# Changing a minibinder for N5-carboxyaminoimidazole ribonucleotide mutase

The starting design is a 64-residue minibinder that sits against N5-carboxyaminoimidazole ribonucleotide mutase with a helix and a strand.

Target: MASEKKKIAQSASKASSAKTDASKTPDVGIIMGSDSDLETMKEAAKVLHEFKIPYEIRVISAHRTPDDMAEYAKTAIDRGLKVIIAGAGGAAHLPGMTASHTTLPVIGVPVVSRTLGGIDSLYSIVQMPAGIPVATVAIGNAKNAGLLAAQILSIADKSLQNKLQEYRQSMAEESRAKNKKL

Starting binder: GITRPSLDEAVDAVLAALKRLRANGFTGDIEVIISYDPDSEIPDEVSAYVFDEDGNELDIEADN

Co-folded model of the target and the binder:
């Protein structure tokens, strides 16, 4: 009877609602419907971390708490979120569902699937009806979702805009350095 | 704080534990909360919650 091996550290009690402490309001919410998407989606968080942008990651089980995904989107503006990044792997319709419940910008990340390489997830995101947009990045490219979120935030944040310009300069310098190593 | 593993290290540890759990045949639901706020006195959070098919939270410890 040793199927469960170790306690994973936890700081929250039983999930009872989507209400959050207003003093811990992130700028970007990164959501997905399964822990199987976390390996891909954590790359968006790494980008935001590099830029010192407050964020949260939520894996929300559509099976156990199906209303929690919609509630996350509905309350997002009032909670102070500015951008939502939604993974489309285990819950392929999550980006579209999120976008239908909020006016915040939603960035969809198609997650690689075993059978179709993520093409089915990509289609579920980009085929949103007119009036409910989802900004979509390449399959598996959560890093670019993080960068796009930072770019959106930078419209009203000059310091962040400068950091993004420095980021671009650093990439260019690395590229030129590699070309000189012949 | 300064004495804890970095947020990235904590995220990787939780992810590794969840992958081991799935590899051992666990099919129940998993929920995760991770938060980062450089301007908050509240520590960063990395938490996972595991539920059986009946929705009961299971007491799972991470290890290696």
């Amino acid at each position: 009877m040793a199927s469960e091996k170790k306690k994973i550290a936890q700081s929250a009690s039983k999930a009872s609602s989507a209400k959050t402490d207003a003093s811990k309001t992130p700028d970007v919410g990164i959501i997905m419907g399964s822990d199987s998407d976390l390996e891909t989606m954590k790359e968006a968080a790494k980008v935001l971390h590099e830029f010192k942008i407050p964020y949260e990651i939520r894996v929300i089980s559509a099976h156990r708490t199906p209303d929690d995904m919609a509630e996350y989107a509905k309350t997002a503006i009032d909670r102070g979120l500015k951008v939502i990044i939604a993974g489309a792997g285990g819950a392929a319709h999550l980006p579209g569902m999120t976008a239908s419940h909020t006016t915040l910008p939603v960035i969809g990340v198609p997650v690689v699937s075993r059978t179709l390489g993520g093409i089915d997830s990509l289609y579920s995101i980009v085929q949103m009806p007119a009036g409910i947009p989802v900004a979509t990045v390449a399959i598996g490219n959560a890093k670019n979702a993080g960068l796009l979120a930072a770019q959106i935030l930078s419209i009203a944040d000059k310091s962040l805009q400068n950091k993004l310009q420095e980021y671009r300069q650093s990439m260019a310098e690395e590229s030129r350095a590699k070309n000189k190593k012949l | 704080g300064i004495t804890r593993p970095s947020l990235d290290e904590a995220v990787d540890a939780v992810l590794a534990a969840l992958k081991r759990l799935r590899a051992n045949g666990f099919t129940g639901d998993i929920e995760v909360i991770i938060s980062y706020d450089p301007d908050s006195e509240i520590p960063d959070e990395v938490s996972a919650y595991v539920f059986d098919e009946d929705g009961n939270e299971l007491d799972i410890e991470a290890d290696n």

Binder V32, I34 and Y36 pair backbone to backbone with target V59, I57 and Y55. Along the binder's helix, D8, D12, K19 and R22 form salt bridges with target K46, K42, E39 and D35, respectively.

All structures and effects on binding here are a model's predictions, not measurements. Each variant is compared with the parent sequence, the best design so far, and its changes carry forward only where stated.

## D29S and V32W

Problem: Does the D29S, V32W variant enhance binding?

Solution: No, predicted binding falls sharply, and the binder cannot be placed reliably. The parent's V32 rests against target V59, where tryptophan may be too bulky, though D29S could also contribute.

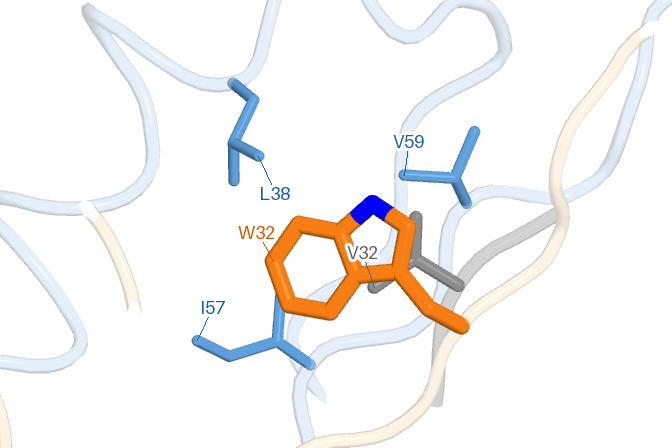
V32W near target L38, I57 and V59, with the old side chain gray, the new one orange and target residues blue. Here and below, any dashes link polar atoms that lie close in one sampled model; the description keeps to bonds found in a majority of the models.

## D12Y, F26L and Y36R

Problem: Were the binder to carry D12Y, F26L and Y36R, how would it fare?

Solution: Likely far worse, with no dependable placement. D12Y removes the charge that pairs with target K42. Y36R replaces a ring lying against target H49, K52, I53 and Y55 with a positive charge, which K52 may repel.

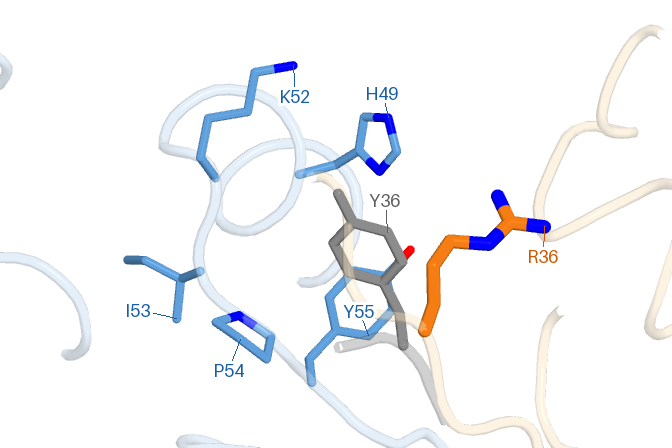
Y36R near target H49, K52, I53 and Y55.

## L15F, L21M and V32I

Problem: If we make L15F, L21M and V32I, do we lose affinity?

Solution: Yes, predicted affinity falls steeply. Binder F15 loses leucine's contact with target E39, I32 adds target L38, and M21 makes no lasting contact. The binder shifts, perhaps because two enlarged side chains crowd around L38.

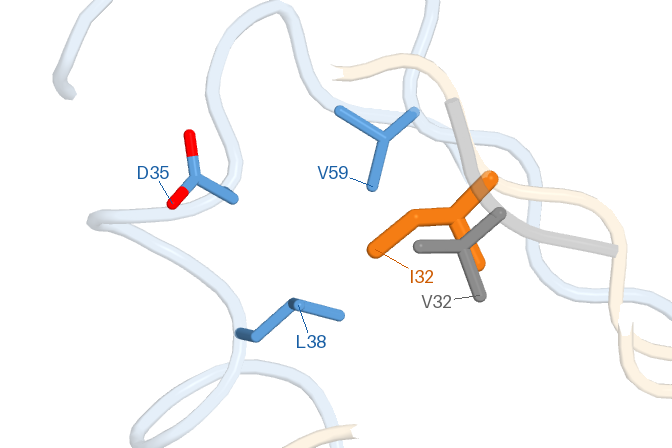
V32I near target D35, L38 and V59.

## L18F, I34A and I42P

Problem: Does the L18F, I34A, I42P variant enhance binding?

Solution: Yes, it is predicted to, and it becomes the parent sequence. Binder F18 leans on target D35, which leucine only grazed. A34 keeps its backbone bond to target I57 but loses the packing, while P42 has no stable contact. The binder sits differently, and these contacts do not clearly explain the gain.

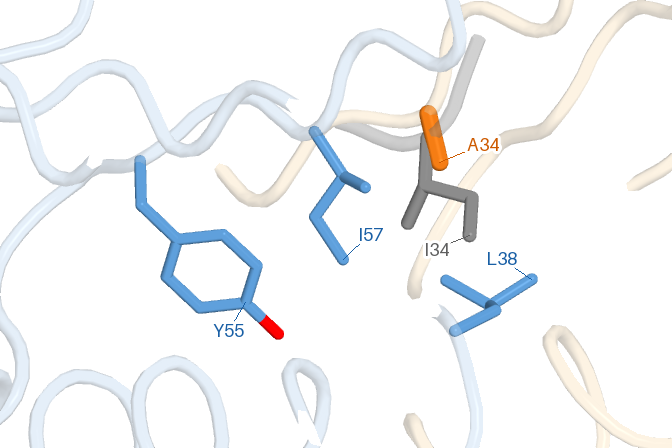
I34A near target L38, Y55 and I57.

## L7F, D29R and D37F

Problem: How would a binder carrying L7F, D29R and D37F fare?

Solution: Likely far worse. Binder F7 leaves target A45 and K46 for H49 and Y55, and R29 loses the hydrogen bond to target S61. Although F37 spreads over more surface, the shift breaks the salt bridges of binder D8 and D39, a plausible cost.

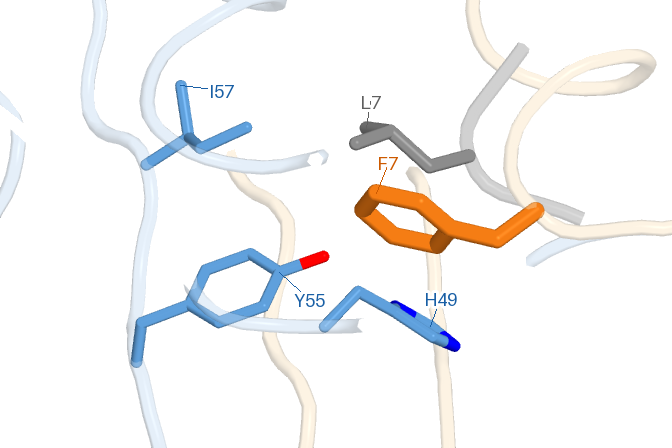
L7F near target H49, Y55 and I57, with the old binder overlaid on the new pose.

## D29S and V32M

Problem: If we make D29S and V32M, do we lose affinity?

Solution: Yes, predicted affinity falls. Binder S29 still hydrogen-bonds to target S61, and M32 reaches beyond target V59 to L38 and I57. Binder L7, however, slides off target A45 and K46. With D29S common to both, the milder loss than with V32W suggests that flexible methionine fits more easily, though the parents differ.

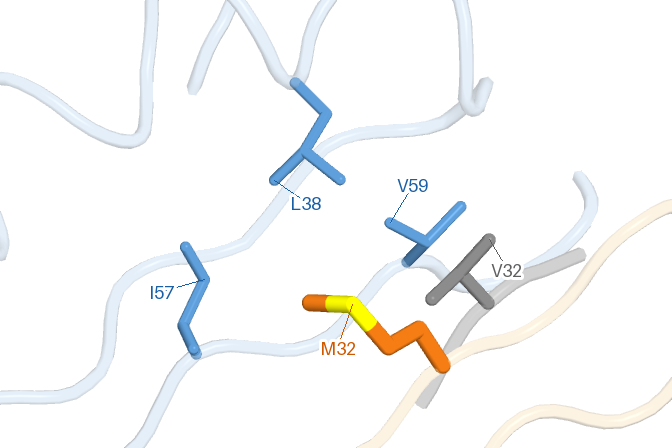
V32M near target L38, I57 and V59, with the old binder overlaid on the new pose.

## V14I, A34Y and P38F

Problem: Does the V14I, A34Y, P38F variant enhance binding?

Solution: No, predicted binding is much weaker and the placement uncertain. Tyrosine may overfill the space beside target I57, and phenylalanine replaces a compact proline that fits against target K52 and P54.

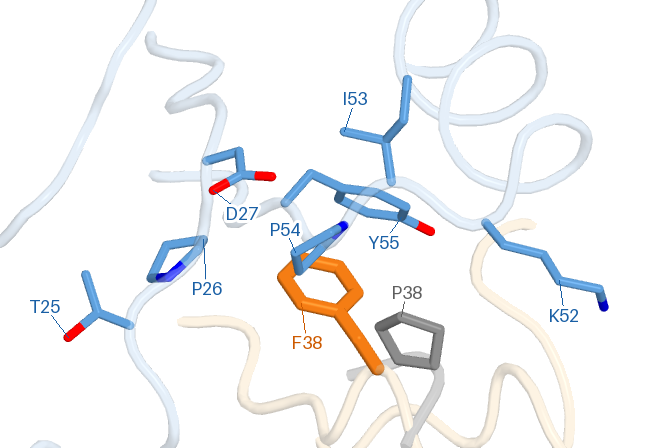
P38F near target K52, I53 and P54, with the variant overlaid on the parent's pose.

## D29H, Y36L and P38I

Problem: Were the binder to carry D29H, Y36L and P38I, how would it fare?

Solution: Likely far worse, with no trustworthy arrangement. The ring and proline facing target K52 both go, as does the aspartate bonded to target S61. Disturbing both ends of the strand may unseat it.

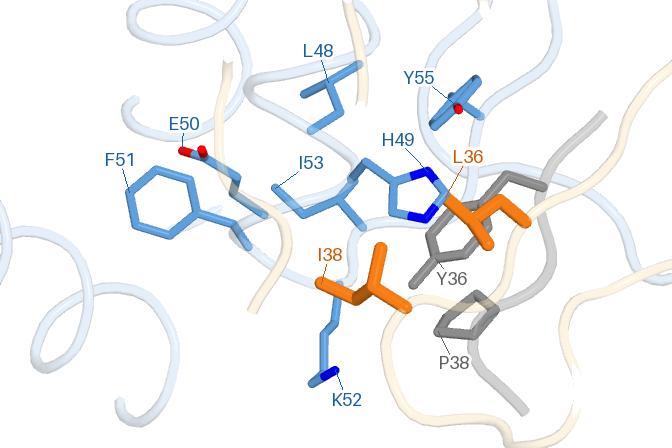
Y36L and P38I near target H49, K52 and Y55, with the variant overlaid on the parent's pose.

## R22K, I33Y and D44S

Problem: Do R22K, I33Y and D44S cost affinity?

Solution: Yes, a large loss is predicted. Binder K22 preserves the salt bridge to target D35, but Y33 keeps only target R58, losing target K19. S44 gives up the backbone hydrogen bond to target H49. These losses may contribute to the binder's shift.

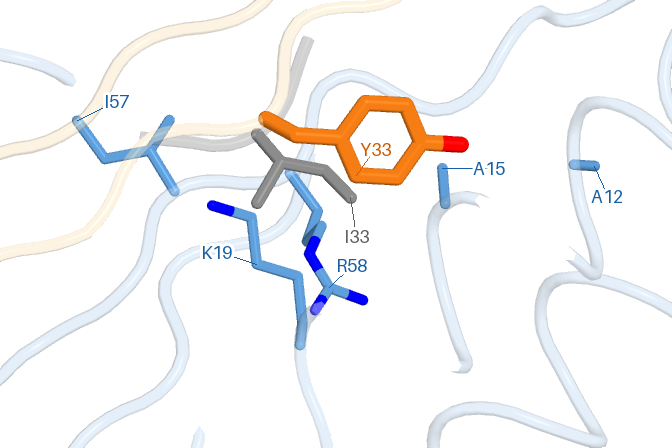
I33Y near target K19, I57 and R58.

## D44L and Y49R

Problem: Does the D44L, Y49R variant enhance binding?

Solution: No, computed binding drops sharply. Binder L44 loses the bond to target H49 and merely brushes target Y55. Binder R49 newly meets target S16, but D39 parts from target K24. The lost polar links may outweigh the added contact.

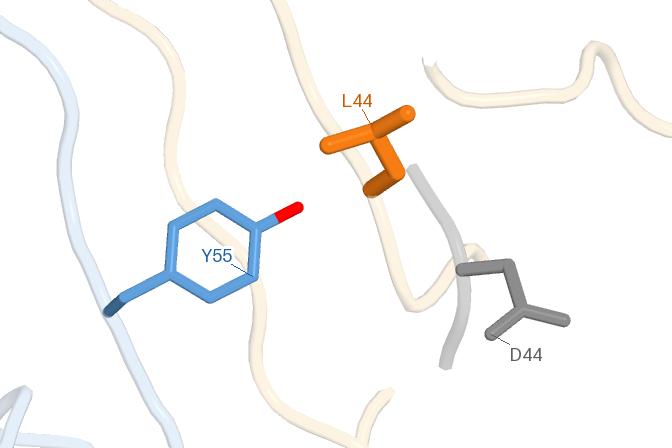
D44L near target Y55, with the old binder overlaid on the new pose.

## L7Q, S35E and Y36K

Problem: How would the binder fare with L7Q, S35E and Y36K?

Solution: Likely far worse, and its position is unresolved. Glutamine makes the contact with target A45 and K46 polar, glutamate may repel target E56, and lysine cannot supply the flat surface of binder Y36.

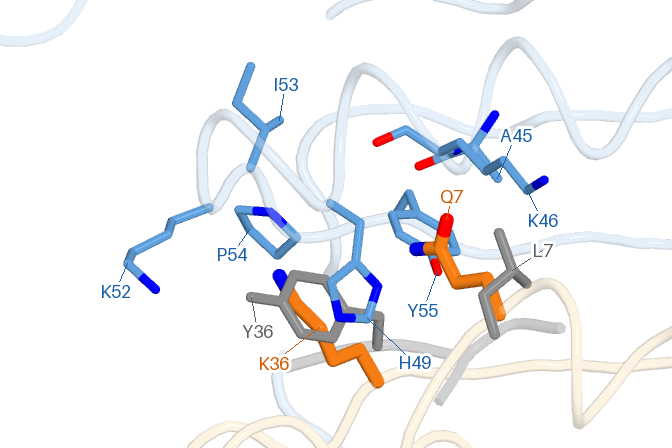
L7Q and Y36K near target A45, K46, H49 and Y55, with the variant overlaid on the parent's pose.

## F18L and I33V

Problem: If we make F18L and I33V, do we lose affinity?

Solution: No, we are predicted to gain it, and this becomes the parent sequence. Restored binder L18 still touches target D35. V33 keeps target R58 and drops target K19, as tyrosine did, so that contact seems dispensable. Smaller side chains may seat more easily, but neither change is isolated.

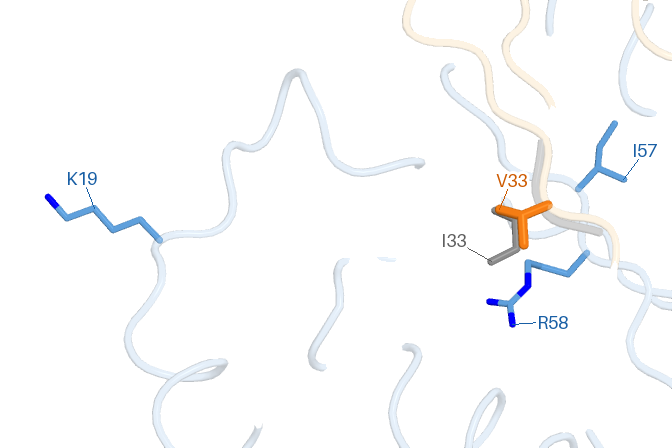
I33V near target K19, I57 and R58.

## L7M, D52E and E53W

Problem: Does the L7M, D52E, E53W variant enhance binding?

Solution: No, predicted binding falls greatly. Binder M7 extends to target Y55 and I57, and W53 meets target I8 and S11. Yet binder D8 approaches the like-charged target E43, and binder I30 and A34 lose packing, which may outweigh the additions.

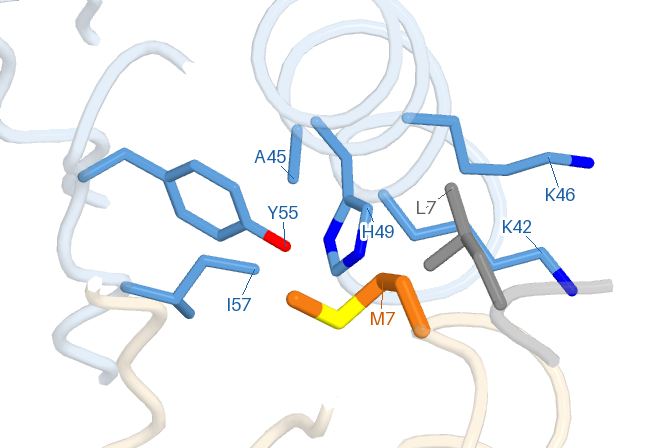
L7M near target A45, K46, Y55 and I57.

## D8E, E31Y and D44H

Problem: Were the binder to carry D8E, E31Y and D44H, how would it fare?

Solution: Likely far worse. Binder E8 bridges to target K46 but no longer K42. Y31 trades a salt bridge with target R58 for packing around target I60, and H44 loses target H49. Bridges forming elsewhere as the binder shifts apparently cannot compensate.

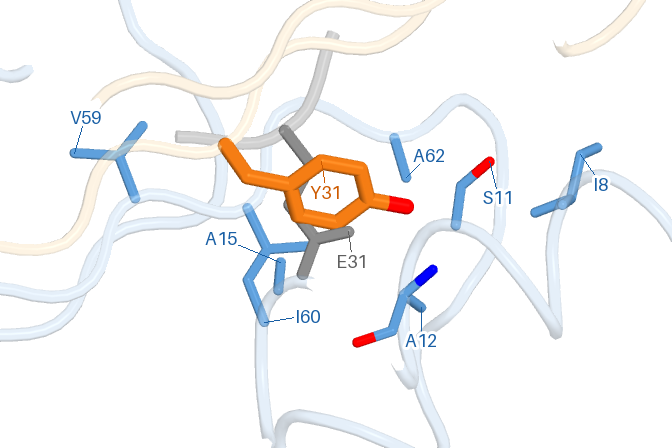
E31Y near target A12, A15, I60 and A62, with the old binder overlaid on the new pose.

## I30Y, A34I and P42I

Problem: If we make I30Y, A34I and P42I, do we lose affinity?

Solution: No, predicted affinity rises, and all three carry forward. Where isoleucine only touched target D35, binder Y30 hydrogen-bonds to it, lies against target V59 and pairs backbones with target S61. A ring with a hydroxyl plausibly suits this partly polar site. Restored binder I34 adds packing with target L38 and may share the credit, while I42 has no lasting contact.

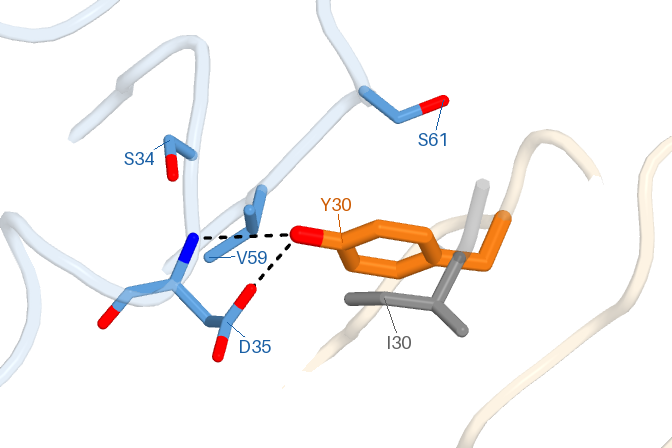
I30Y near target D35, V59 and S61.

## L7Y, I34K and D39N

Problem: Does the L7Y, I34K, D39N variant enhance binding?

Solution: No, predicted binding is far weaker, with no reliable placement. Lysine may bury a charge against target L38 and I57, tyrosine may crowd target A45, and asparagine cannot form the salt bridge to target K24.

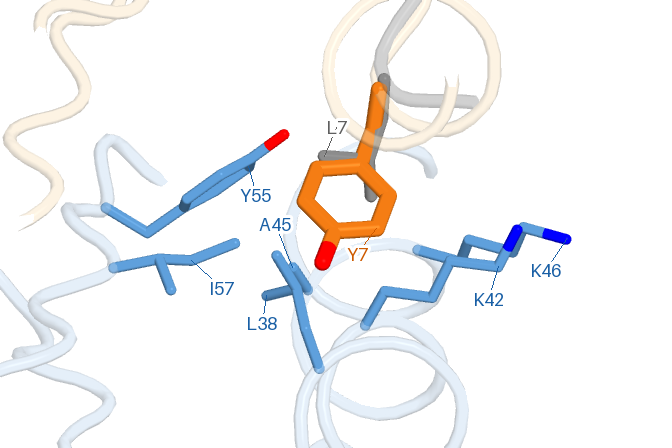
L7Y near target A45, K46 and Y55, with the variant overlaid on the parent's pose.

## What the target wants

The best design comes from the I30Y, A34I, P42I variant and is predicted to bind far better than the start. After the reversions, it differs only by I30Y and I33V.

Final binder: GITRPSLDEAVDAVLAALKRLRANGFTGDYEVVISYDPDSEIPDEVSAYVFDEDGNELDIEADN

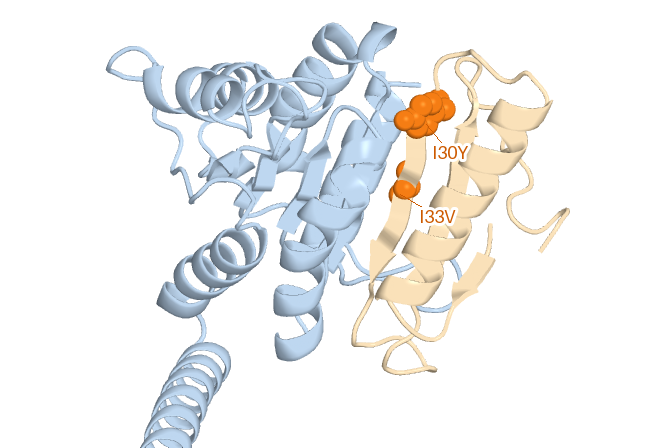
The final complex, with the target pale blue, the binder pale orange and side chains that differ from the start as orange spheres.

The predictions favor a binder strand paired along target Y55 to S61. It carries tyrosine at 30 for target D35, valines at 32 and 33, a modest nonpolar side chain at 34, and Y36 and P38 against the target's K52 loop. On the binder's helix, they favor leucines at 7 and 15, facing target A45 and L38.

Around this core, they favor keeping the polar pairs: binder D8 with target K42 and K46, R22 with target D35, D29 with target S61, E31 with target R58, D39 with target K24, and D44 with target H49.

They disfavor variants that enlarge binder position 32, put a ring or charge at 34, or replace L7 or Y36, although each such change comes with others. Extra contacts alone are a poor guide, especially when the binder shifts to make them.